The target is a bacterial BMC domain-containing protein, and the site on it poses a mixed chemical problem. One helix presents a greasy strip, Leu12, Val13, Ile16, Val19 and Val23, with acidic Glu17 and Asp20 set among those residues and basic Lys24 close by. Beside it, strands add more hydrophobic surface through Val30, Leu33 and Val41, but also the polar amides of Gln34 and Gln35. Loops contribute small glycines and one large aromatic, Trp89. A binder therefore has to bury oil against oil while giving the charged and polar groups something suitable to face. Domains of this family are known as building blocks of bacterial microcompartment shells.

Target sequence: MKAIGMIETKGLVGAIEAVDSMVKSANVEVLGLQQSGGGLVAVFVQGDVGAVKAAIDAGAASVKKVSEIVSVHIIARPSEETMKVLPAWDKPAKGK

The binder is a minibinder of 91 residues, mostly helical.

Starting design: SKSEVYAVAKRLLGSTAFRIFLEFLEQQAEKIEDPNDEFAKKLKKLIRLLRKVYKASGGNKNRIDFSALLANPELAREFIEALEEVLERYQ

In silico complex, binder last:
Amino acid sequence: MKAIGMIETKGLVGAIEAVDSMVKSANVEVLGLQQSGGGLVAVFVQGDVGAVKAAIDAGAASVKKVSEIVSVHIIARPSEETMKVLPAWDKPAKGK
Amino acid sequence: SKSEVYAVAKRLLGSTAFRIFLEFLEQQAEKIEDPNDEFAKKLKKLIRLLRKVYKASGGNKNRIDFSALLANPELAREFIEALEEVLERYQ
């Protein structure tokens, strides 16, 4: 099971900065963005645990230049139960 | 702020950041039920402009091409204004 990394920022500016920085710095896949409450936005990435750690380090460093980091998390071996509570961006979204 | 707008626009030259941002905006627009919501109108305008940019880029995964948008002063202004309002909502 691939590792999961998360950076939560105050606002979209930080989240987009994190996405761009993380994908340029390490071999990770961005799973998506989720609004986590108010103006807070979480960025989720997946990859080998070493790549996720490198991405989080690079992303956090870059985000701090433009925004505030609320939290960061790495789950090295997420359980099936953990994957079920993540946003459903591994499913096709439909217009409603 | 204008500085936040330029910071985001710079990152949107990357195809991954562009795609993830557009997908997020589309998901946010789906959550707004009121068809007359002023923010929903701004959001849909930004999505429409970003989709035009994506199509003009020919699906190039390495670079997003904003040149056609920026060459039209009215479209460029609409883009900057819409982007600023959207970024302001998520602070």

The structures here are computed, and so are the outcomes: each one is a structure prediction model's judgment of the interface, and no experiment has confirmed any of them.

In the starting design, helix 1 of the binder sets Glu4 and Val8 against target Val13, and its Arg11 pairs with target Glu17 and Asp20. Helix 2 supplies Thr16, Ile20, Phe21 and Phe24, which cover the hydrophobic strip and the strand beside it. Near the C-terminus, Leu87 and Tyr90 close over target Leu12.

Trial 1 makes two mutations in the starting design: Arg11 to Lys and Phe24 to Met. Arg11, on helix 1, lies against target Ile16 and Asp20 and forms salt bridges with Glu17 and Asp20, though it also sits near the like charge of Lys24. Phe24, on helix 2, covers target Leu12, Leu33, Gln34 and Gln35. The pair is strongly disfavored by the calculation, and the starting design remains the running best. The model no longer places the binder with confidence, so there are no new contacts to read. Lysine keeps the positive charge and methionine stays hydrophobic, so gross chemistry alone doesn't explain the result; the loss of the aromatic ring may matter.

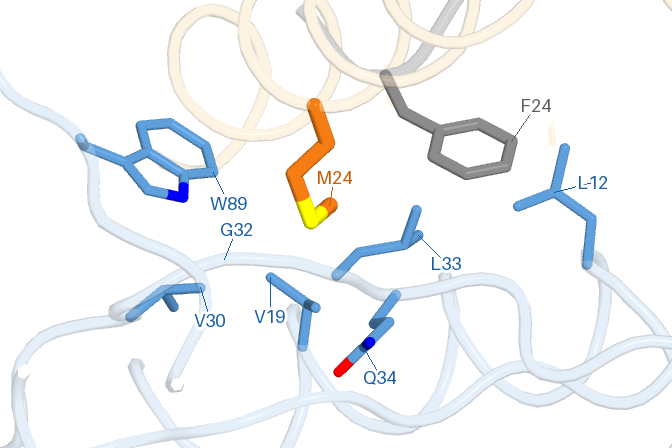
Trial 1, Phe24 to Met, with the old side chain in gray, the new one in orange and the target's residues, including Leu12, Leu33 and Gln34, in blue. The close-ups each come from a single predicted structure, whose polar contacts are dashed; the text goes by what most predictions agree on, which may be fewer bonds.

Trial 2 returns to the starting design and combines Phe24 to Tyr with Gln28 to Leu. Phe24 has the contacts just described, while Gln28, further along helix 2, only grazes target Gln35. The double mutant underperforms badly in silico and is dropped. Tyr24 still covers Leu12, Leu33 and Gln35 of the target but no longer Gln34, and Leu28 touches as little as before. Binder Arg19 now reaches Trp89, and Gln27 hydrogen-bonds to Gln35. Against these gains, binder Tyr90 loses its backbone hydrogen bond with Leu12 and its packing on Leu12 and Gln35. That lost anchor is the likeliest reason for the drop, though which mutation causes it is unclear.

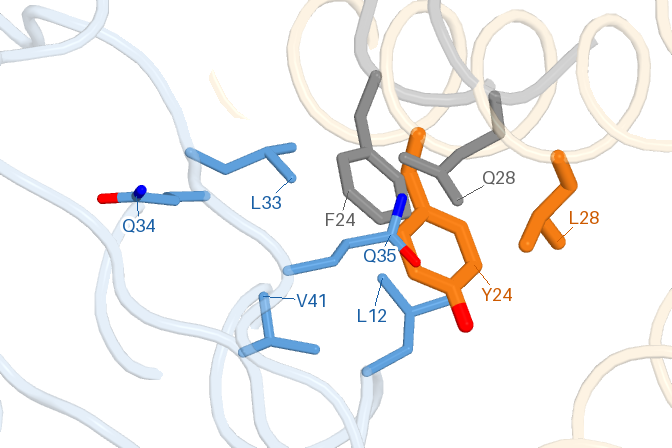
Trial 2, Phe24 to Tyr and Gln28 to Leu, near target Leu12, Leu33, Gln34, Gln35 and Val41.

Trial 3, again from the starting design, changes Val8 to Tyr and Thr16 to Arg. Val8 packs on target Val13 from helix 1; Thr16, at the start of helix 2, packs on target Val23. Predicted affinity decreases sharply, and the running best stands. Both new residues keep their old partners, but the binder as a whole shifts. Ala17 gains contact with Val19, while Glu4 leaves Val13 and Arg11 lets go of Ile16 and Asp20. Two much larger side chains probably don't fit where small ones sat, and the displaced neighbors pay for it.

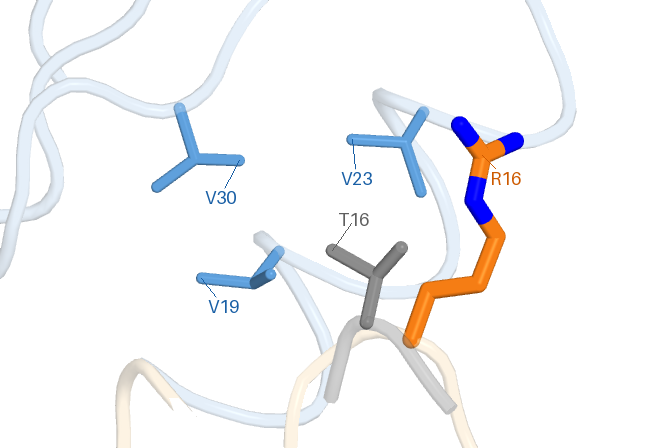
Trial 3, Thr16 to Arg, near target Val19, Val23 and Val30.

Trial 4 tests Glu4 to Asp with Gln27 to Arg in the starting design. Glu4 rests on target Val13 from helix 1, and Gln27, on helix 2, merely brushes Leu33. This pair outperforms the starting design in silico and becomes the running best. Asp4 stays on Val13, and Arg27 now packs on target Trp89, which Gln27 did not reach. A long, cationic side chain lying against an aromatic ring is a plausible source of the predicted gain, but the two mutations are not separated.

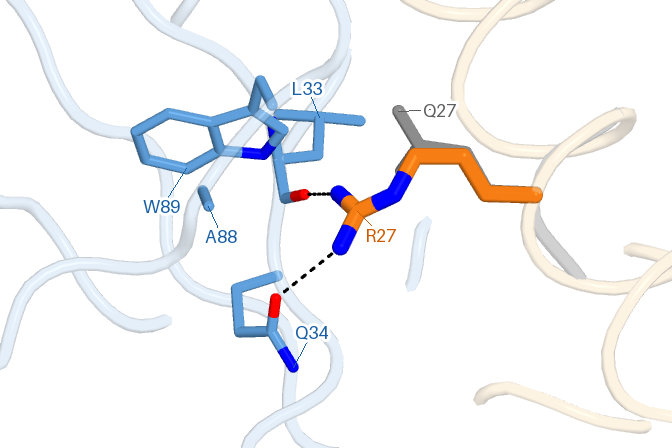
Trial 4, Gln27 to Arg, near target Leu33, Gln34, Ala88 and Trp89.

Trial 5 builds on that new design with Ile20 to Val and Leu87 to Arg. Ile20, in the middle of helix 2, packs on target Val19, Val30 and Leu33; Leu87, on helix 5, packs on target Leu12 and Val13. The combination is predicted to be highly deleterious and goes no further. No trustworthy placement comes back from the model. The likely problem is a charged arginine put in place of a leucine that faces two hydrophobic residues, though the valine could contribute.

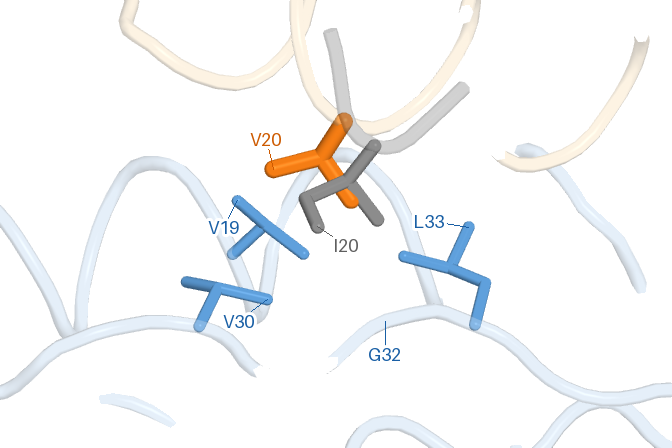
Trial 5, Ile20 to Val, near target Val19, Val30, Gly32 and Leu33.

Trial 6 keeps Ile20 to Val but pairs it with Leu87 to Val, so both positions stay hydrophobic and simply become smaller. The old residues have the same contacts as in trial 5. Once more there is a large predicted loss, and the design from trial 4 stays in place. This time the complex can be read. Val20 holds on to Val19, Val30 and Leu33 and even adds Gly32, and binder Arg19 makes a hydrogen bond to the backbone of Val30. Val87, however, now only skims Leu12 and Val13, and Thr16 loses Val23. The shorter side chain at 87 probably leaves the target's helix poorly covered.

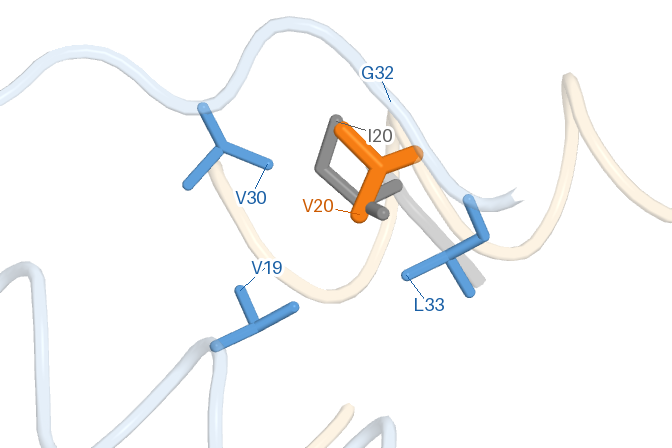
Trial 6, Ile20 to Val, near target Val19, Val30, Gly32 and Leu33.

Trial 7 takes the running best and changes Phe21 to Tyr and Arg27 to Phe. Phe21 packs on target Leu12 and Ile16 from helix 2, and Arg27 is the residue lying on Trp89. The calculation disfavors the pair by a wide margin, so neither mutation is kept. The model loses its grip on the pose. Tyrosine brings a polar hydroxyl to a greasy spot, and phenylalanine gives up the positive charge at 27; either could hurt, and the contacts can't say which does.

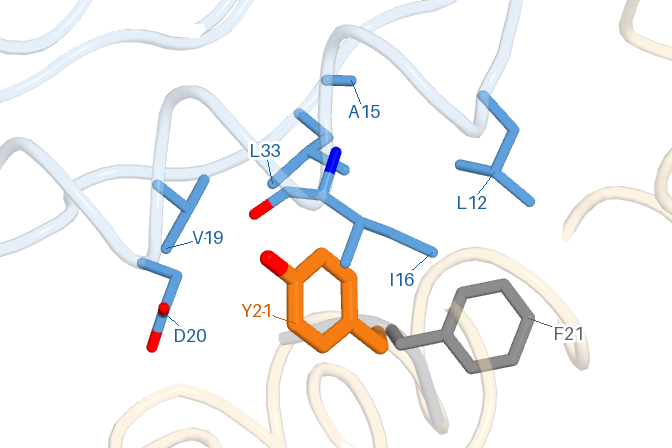
Trial 7, Phe21 to Tyr, near target Leu12, Ala15, Ile16, Val19, Asp20 and Leu33.

Trial 8 replaces Phe24 with Leu and Tyr90 with Trp. In the running best, Phe24 covers target Leu12, Leu33 and Gln35. Tyr90, in the C-terminal loop, packs on Leu12 and Gln35 and shares a backbone-to-backbone hydrogen bond with Leu12. The double mutant falls far behind in silico, and the running best is unchanged. Its interface can't be predicted reliably. Leucine is smaller than phenylalanine and lacks the ring, while tryptophan is bulkier than tyrosine, so a mismatch of size at either place is possible.

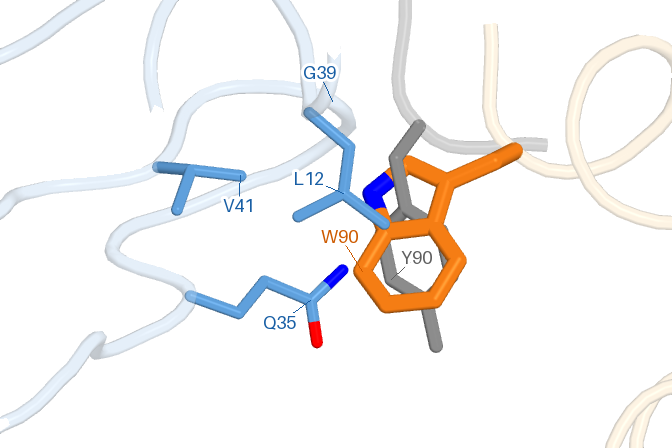
Trial 8, Tyr90 to Trp, laid onto the earlier design's pose near target Leu12, Gln35, Gly39 and Val41.

Trial 9 tries Arg11 to Phe together with Glu23 to Leu. Arg11 packs on target Ile16, Glu17 and Asp20, holds salt bridges with the two acids and sits near Lys24. Glu23, on helix 2, has no steady contact with the target. A steep fall in predicted affinity follows, and both mutations are discarded. No dependable pose is left to inspect. Phenylalanine can't answer the negative charges of Glu17 and Asp20, which is the simplest explanation available.

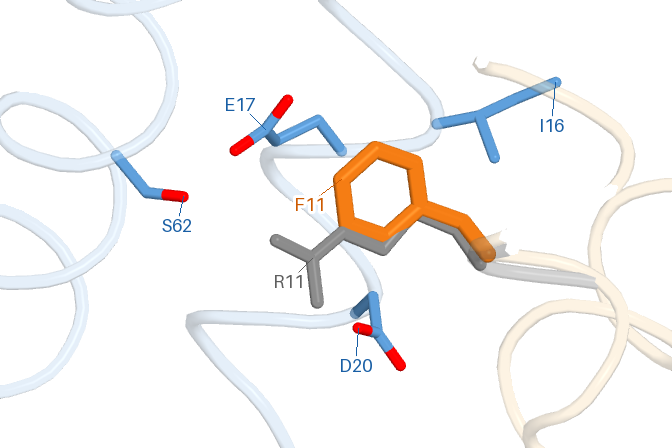
Trial 9, Arg11 to Phe, near target Ile16, Glu17, Asp20 and Ser62.

Trial 10 changes Ala17 to Tyr and Phe24 to Tyr, still in the design from trial 4. Ala17, on helix 2, lightly touches target Ile16, Val19 and Asp20; Phe24 covers Leu12, Leu33 and Gln35. The result is a severe predicted loss, and the running best holds. The predicted complex is too uncertain to interpret. Ala17 sits close to the target's helix with little side chain of its own, so a tyrosine there may simply be too big.

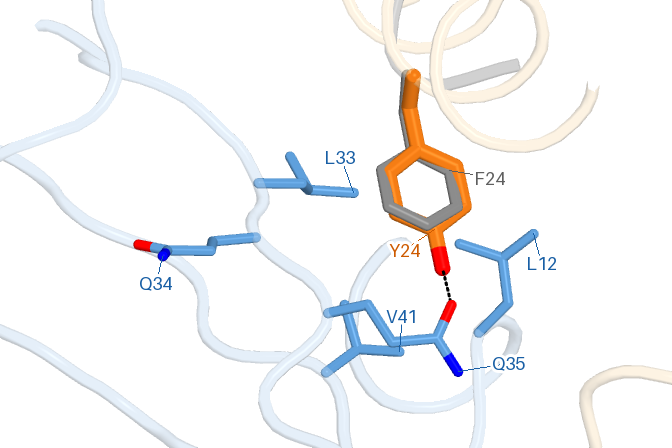
Trial 10, Phe24 to Tyr, near target Leu12, Leu33, Gln34, Gln35 and Val41.

Trial 11 joins Arg11 to Phe with Arg27 to Phe, which removes the partner of target Glu17 and Asp20 and the residue on Trp89 at the same time. Both are predicted to be deleterious as a pair, and heavily so; the running best stays. As in the earlier trials of these mutations, the model settles on no firm arrangement. Losing two positive charges beside an acidic patch and an aromatic ring is a reasonable suspect.

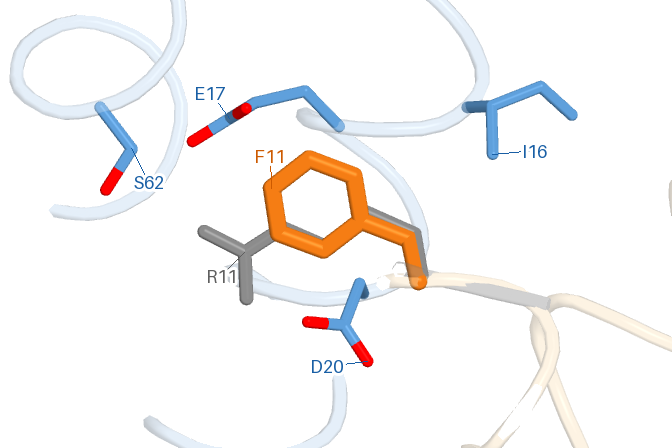
Trial 11, Arg11 to Phe, near target Ile16, Glu17, Asp20 and Ser62.

Trial 12 brings back Phe21 to Tyr, now with Gln91 to Ser. Phe21 packs on target Leu12 and Ile16, and Gln91, the last residue of the binder, only grazes Gly11 and Gly39. The pair underperforms the running best, plainly though not drastically, and is not adopted. Here the pose survives. Tyr21 forms a hydrogen bond to the backbone of Ile16 and packs on Ile16, Val19 and Leu33, but it leaves Leu12; Ser91 touches what Gln91 did. Nearby, Ile20 gains Gly32 and loses Val19, Phe24 gains Val41, Asp4 leaves Val13 and Thr16 leaves Val23. The new hydrogen bond apparently doesn't repay the hydrophobic contacts lost around it.

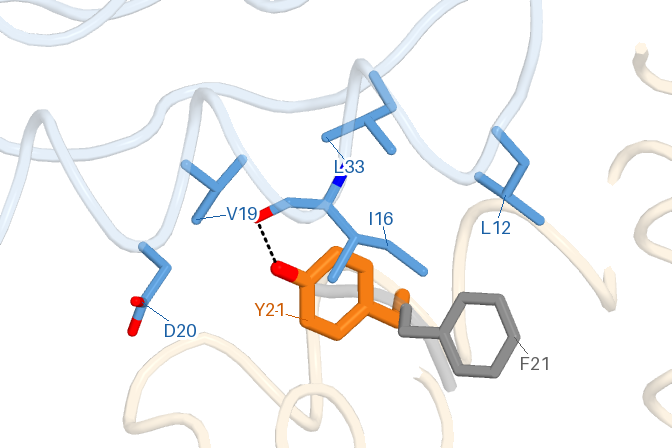
Trial 12, Phe21 to Tyr, near target Leu12, Ile16, Val19, Asp20 and Leu33.

Trial 13 turns to the end of helix 1 and the loop after it, with binder Leu12 to Gly and Gly14 to Ala. Binder Leu12 barely meets target Ile16, and Gly14 barely meets Asp20. Predicted affinity decreases by a large amount, and neither mutation goes forward. The model offers no settled pose. Since both residues touch so little, the contacts don't explain the loss; glycine is known to loosen helices, so the binder's own fold may be what suffers.

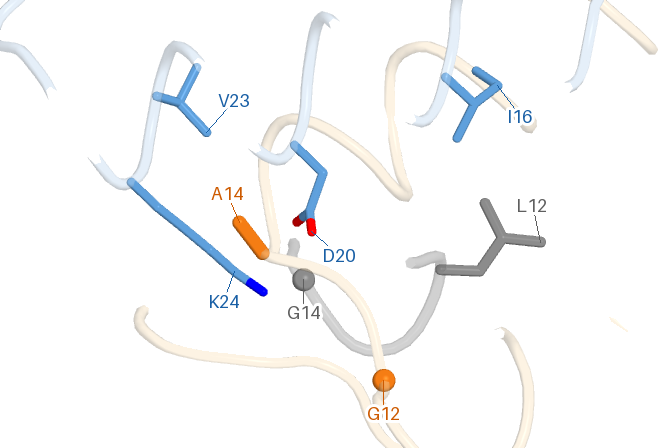
Trial 13, Leu12 to Gly and Gly14 to Ala, near target Ile16, Asp20, Val23 and Lys24.

Trial 14 pairs Thr16 to Ile with Tyr90 to Met. Thr16 packs on target Val23, and Tyr90 has its packing on Leu12 and Gln35 along with the backbone hydrogen bond to Leu12. The calculation marks this down heavily, and the design from trial 4 remains the one to beat. Confidence in the pose collapses. Both replacements are hydrophobic and might look at home here, so the cause is not obvious; methionine does lack the aromatic ring and hydroxyl of tyrosine.

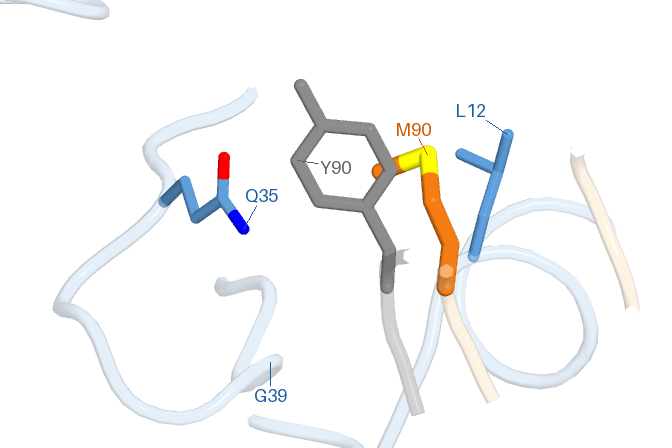
Trial 14, Tyr90 to Met, near target Leu12, Gln35 and Gly39.

Trial 15 mutates Gly14 to Asn and Val86 to Ile. Gly14, in the loop between helices 1 and 2, just touches target Asp20; Val86, on helix 5, just touches Leu12. This pair is favored by the calculation and becomes the running best. Asn14 now hydrogen-bonds to Asp20, while Ile86 touches Leu12 as lightly as valine did. A polar side chain meeting an acidic one is the likely benefit, although the isoleucine's share can't be ruled out.

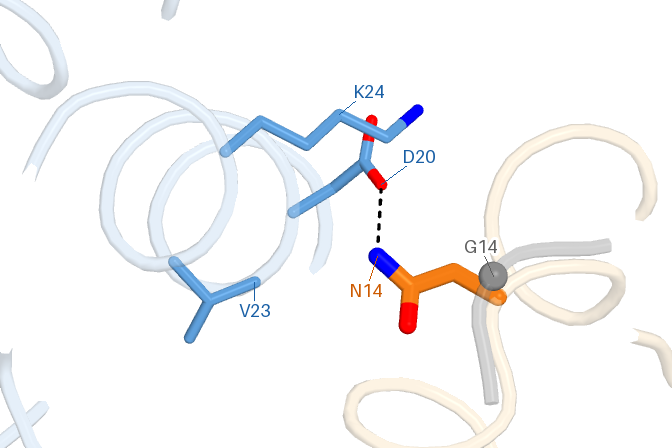
Trial 15, Gly14 to Asn, near target Asp20, Val23 and Lys24.

Trial 16 starts from this updated design and changes Phe24 to Ile and Gln91 to Thr. Phe24 now covers target Leu12, Leu33, Gln34 and Gln35, and Gln91 grazes Lys10, Gly11 and Gly39. The double mutant is far less favorable in silico and is set aside. Its pose is not credible enough to read. Isoleucine is hydrophobic but smaller than phenylalanine and not aromatic, so it may fail to cover the same mix of leucines and glutamines.

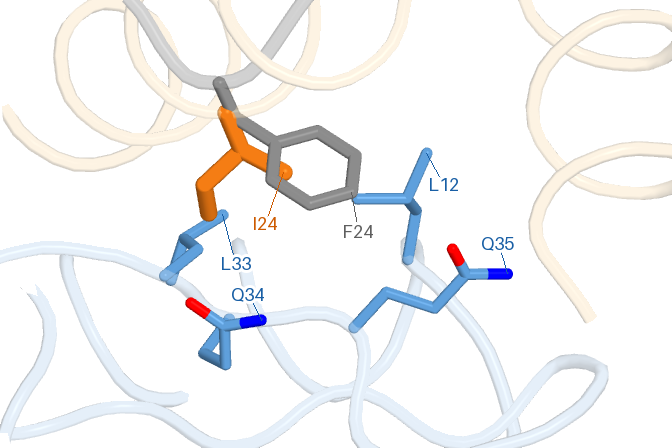
Trial 16, Phe24 to Ile, laid onto the earlier design's pose near target Leu12, Leu33, Gln34 and Gln35.

Trial 17 alters two neighbors on helix 2, Ile20 to Tyr and Phe21 to Ile. Ile20 packs on target Val30 and Leu33, and Phe21 on Leu12 and Ile16. A major predicted loss results, and the design from trial 15 stays. Tyr20 keeps Val30 but not Leu33; Ile21 keeps Ile16 but not Leu12. Ser15 gains Asp20, Ala17 gains Val19 and Phe24 gains Val41, yet Asp4 loses Val13, Asn14 loses its hydrogen bond to Asp20 and Arg27 loses Trp89. The two swaps probably upset the hydrophobic fit in the center, and contacts at both ends go with it.

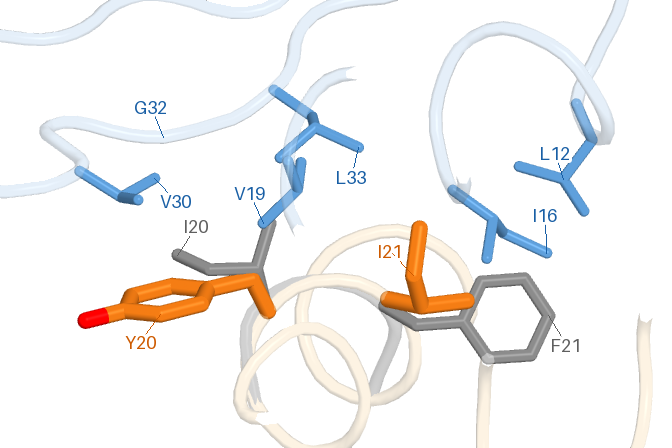
Trial 17, Ile20 to Tyr and Phe21 to Ile, near target Leu12, Ile16, Val19, Val30, Gly32 and Leu33.

Trial 18 combines Asp4 to Gln with Ala17 to Arg. Asp4 rests on target Val13, and Ala17 lightly touches Ile16 and Val19. Predicted affinity drops steeply, and the running best is kept. No reliable complex is returned. A long, charged arginine where a tiny alanine faces hydrophobic residues is the more obvious trouble, but glutamine at position 4 isn't cleared.

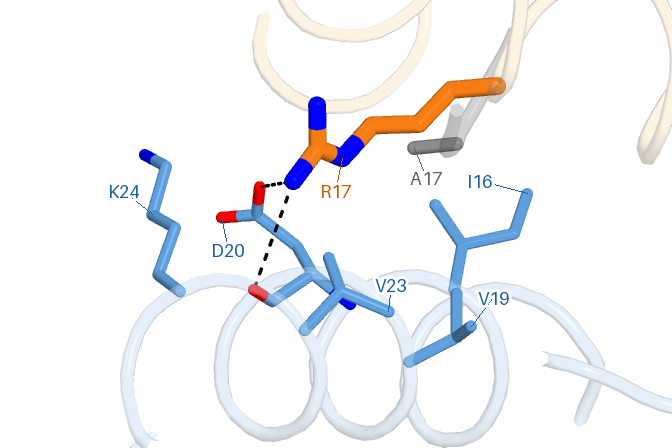
Trial 18, Ala17 to Arg, near target Ile16, Val19, Asp20, Val23 and Lys24.

Trial 19 changes Ala7 to Phe and Phe21 to Leu. Ala7, on helix 1, hardly meets target Val13, and Phe21 packs on Leu12 and Ile16. The pair is predicted to be beneficial and replaces the running best. Phe7 packs on Val13, Glu17 and Val66, while Leu21 keeps both of the old partners of Phe21. Thr16 also gains Val30. Arg11 gives up its salt bridge with Asp20 and its closeness to Lys24 but keeps its bridge to Glu17. The added hydrophobic contact from Phe7 probably outweighs that loss, though the trial doesn't isolate it.

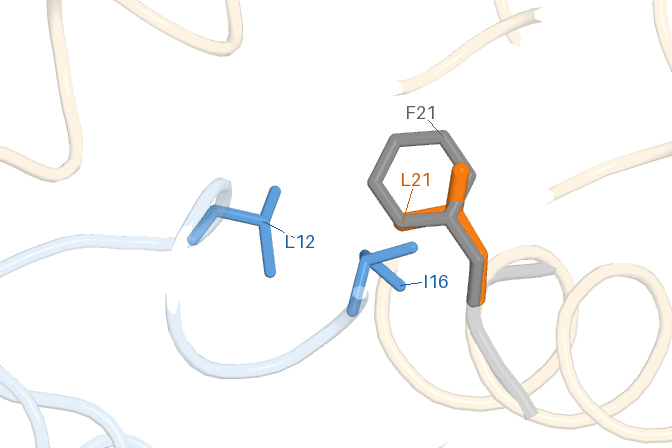
Trial 19, Phe21 to Leu, near target Leu12 and Ile16.

The design from trial 19 is the best overall, and its predicted improvement over the starting design is large. It carries Asp4, Phe7, Asn14, Leu21, Arg27 and Ile86.

Best design: SKSDVYFVAKRLLNSTAFRILLEFLERQAEKIEDPNDEFAKKLKKLIRLLRKVYKASGGNKNRIDFSALLANPELAREFIEALEEILERYQ

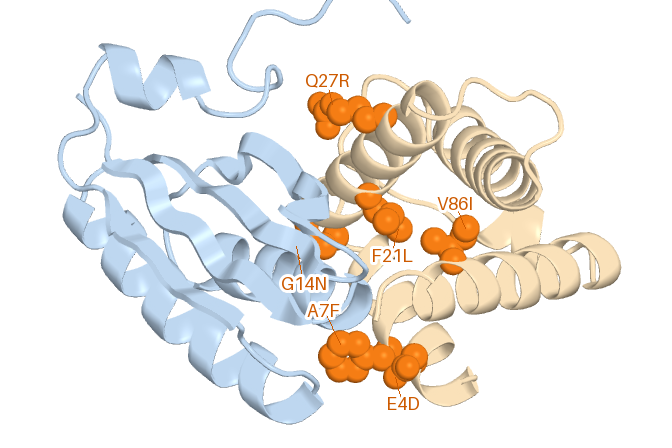
The whole complex, with the target in pale blue, the binder in pale orange and the side chains that differ from the start as orange spheres.

What the predictions favor at this target is a hydrophobic core with a few well-placed polar partners. Position 24 carries much of the interface and seems to want phenylalanine: methionine, leucine, isoleucine and tyrosine all come with large predicted losses, though always beside another mutation. Position 20 does best as isoleucine, and position 87 as leucine. Position 21 needs a hydrophobic side chain that reaches both Leu12 and Ile16 of the target; leucine and phenylalanine do, while tyrosine and isoleucine each let go of Leu12 where the pose can be read. Position 7 has room for a large aromatic against Val13 and Val66.

Around that core, arginine at position 11 suits the target's acidic Glu17, and both lysine and phenylalanine there accompany heavy losses. Arginine at 27 suits Trp89, and asparagine at 14 gives Asp20 a partner. Tyrosine is best left at 90, even though the contacts don't fully show why tryptophan and methionine fare badly.

The things to avoid are bulk at position 17, where the target's helix runs close, a large or greasier replacement for threonine at 16, and charge at 87. Because every trial changes two residues at once, these are leanings rather than proofs, and testing the favored mutations singly would show which of them the predicted gains depend on.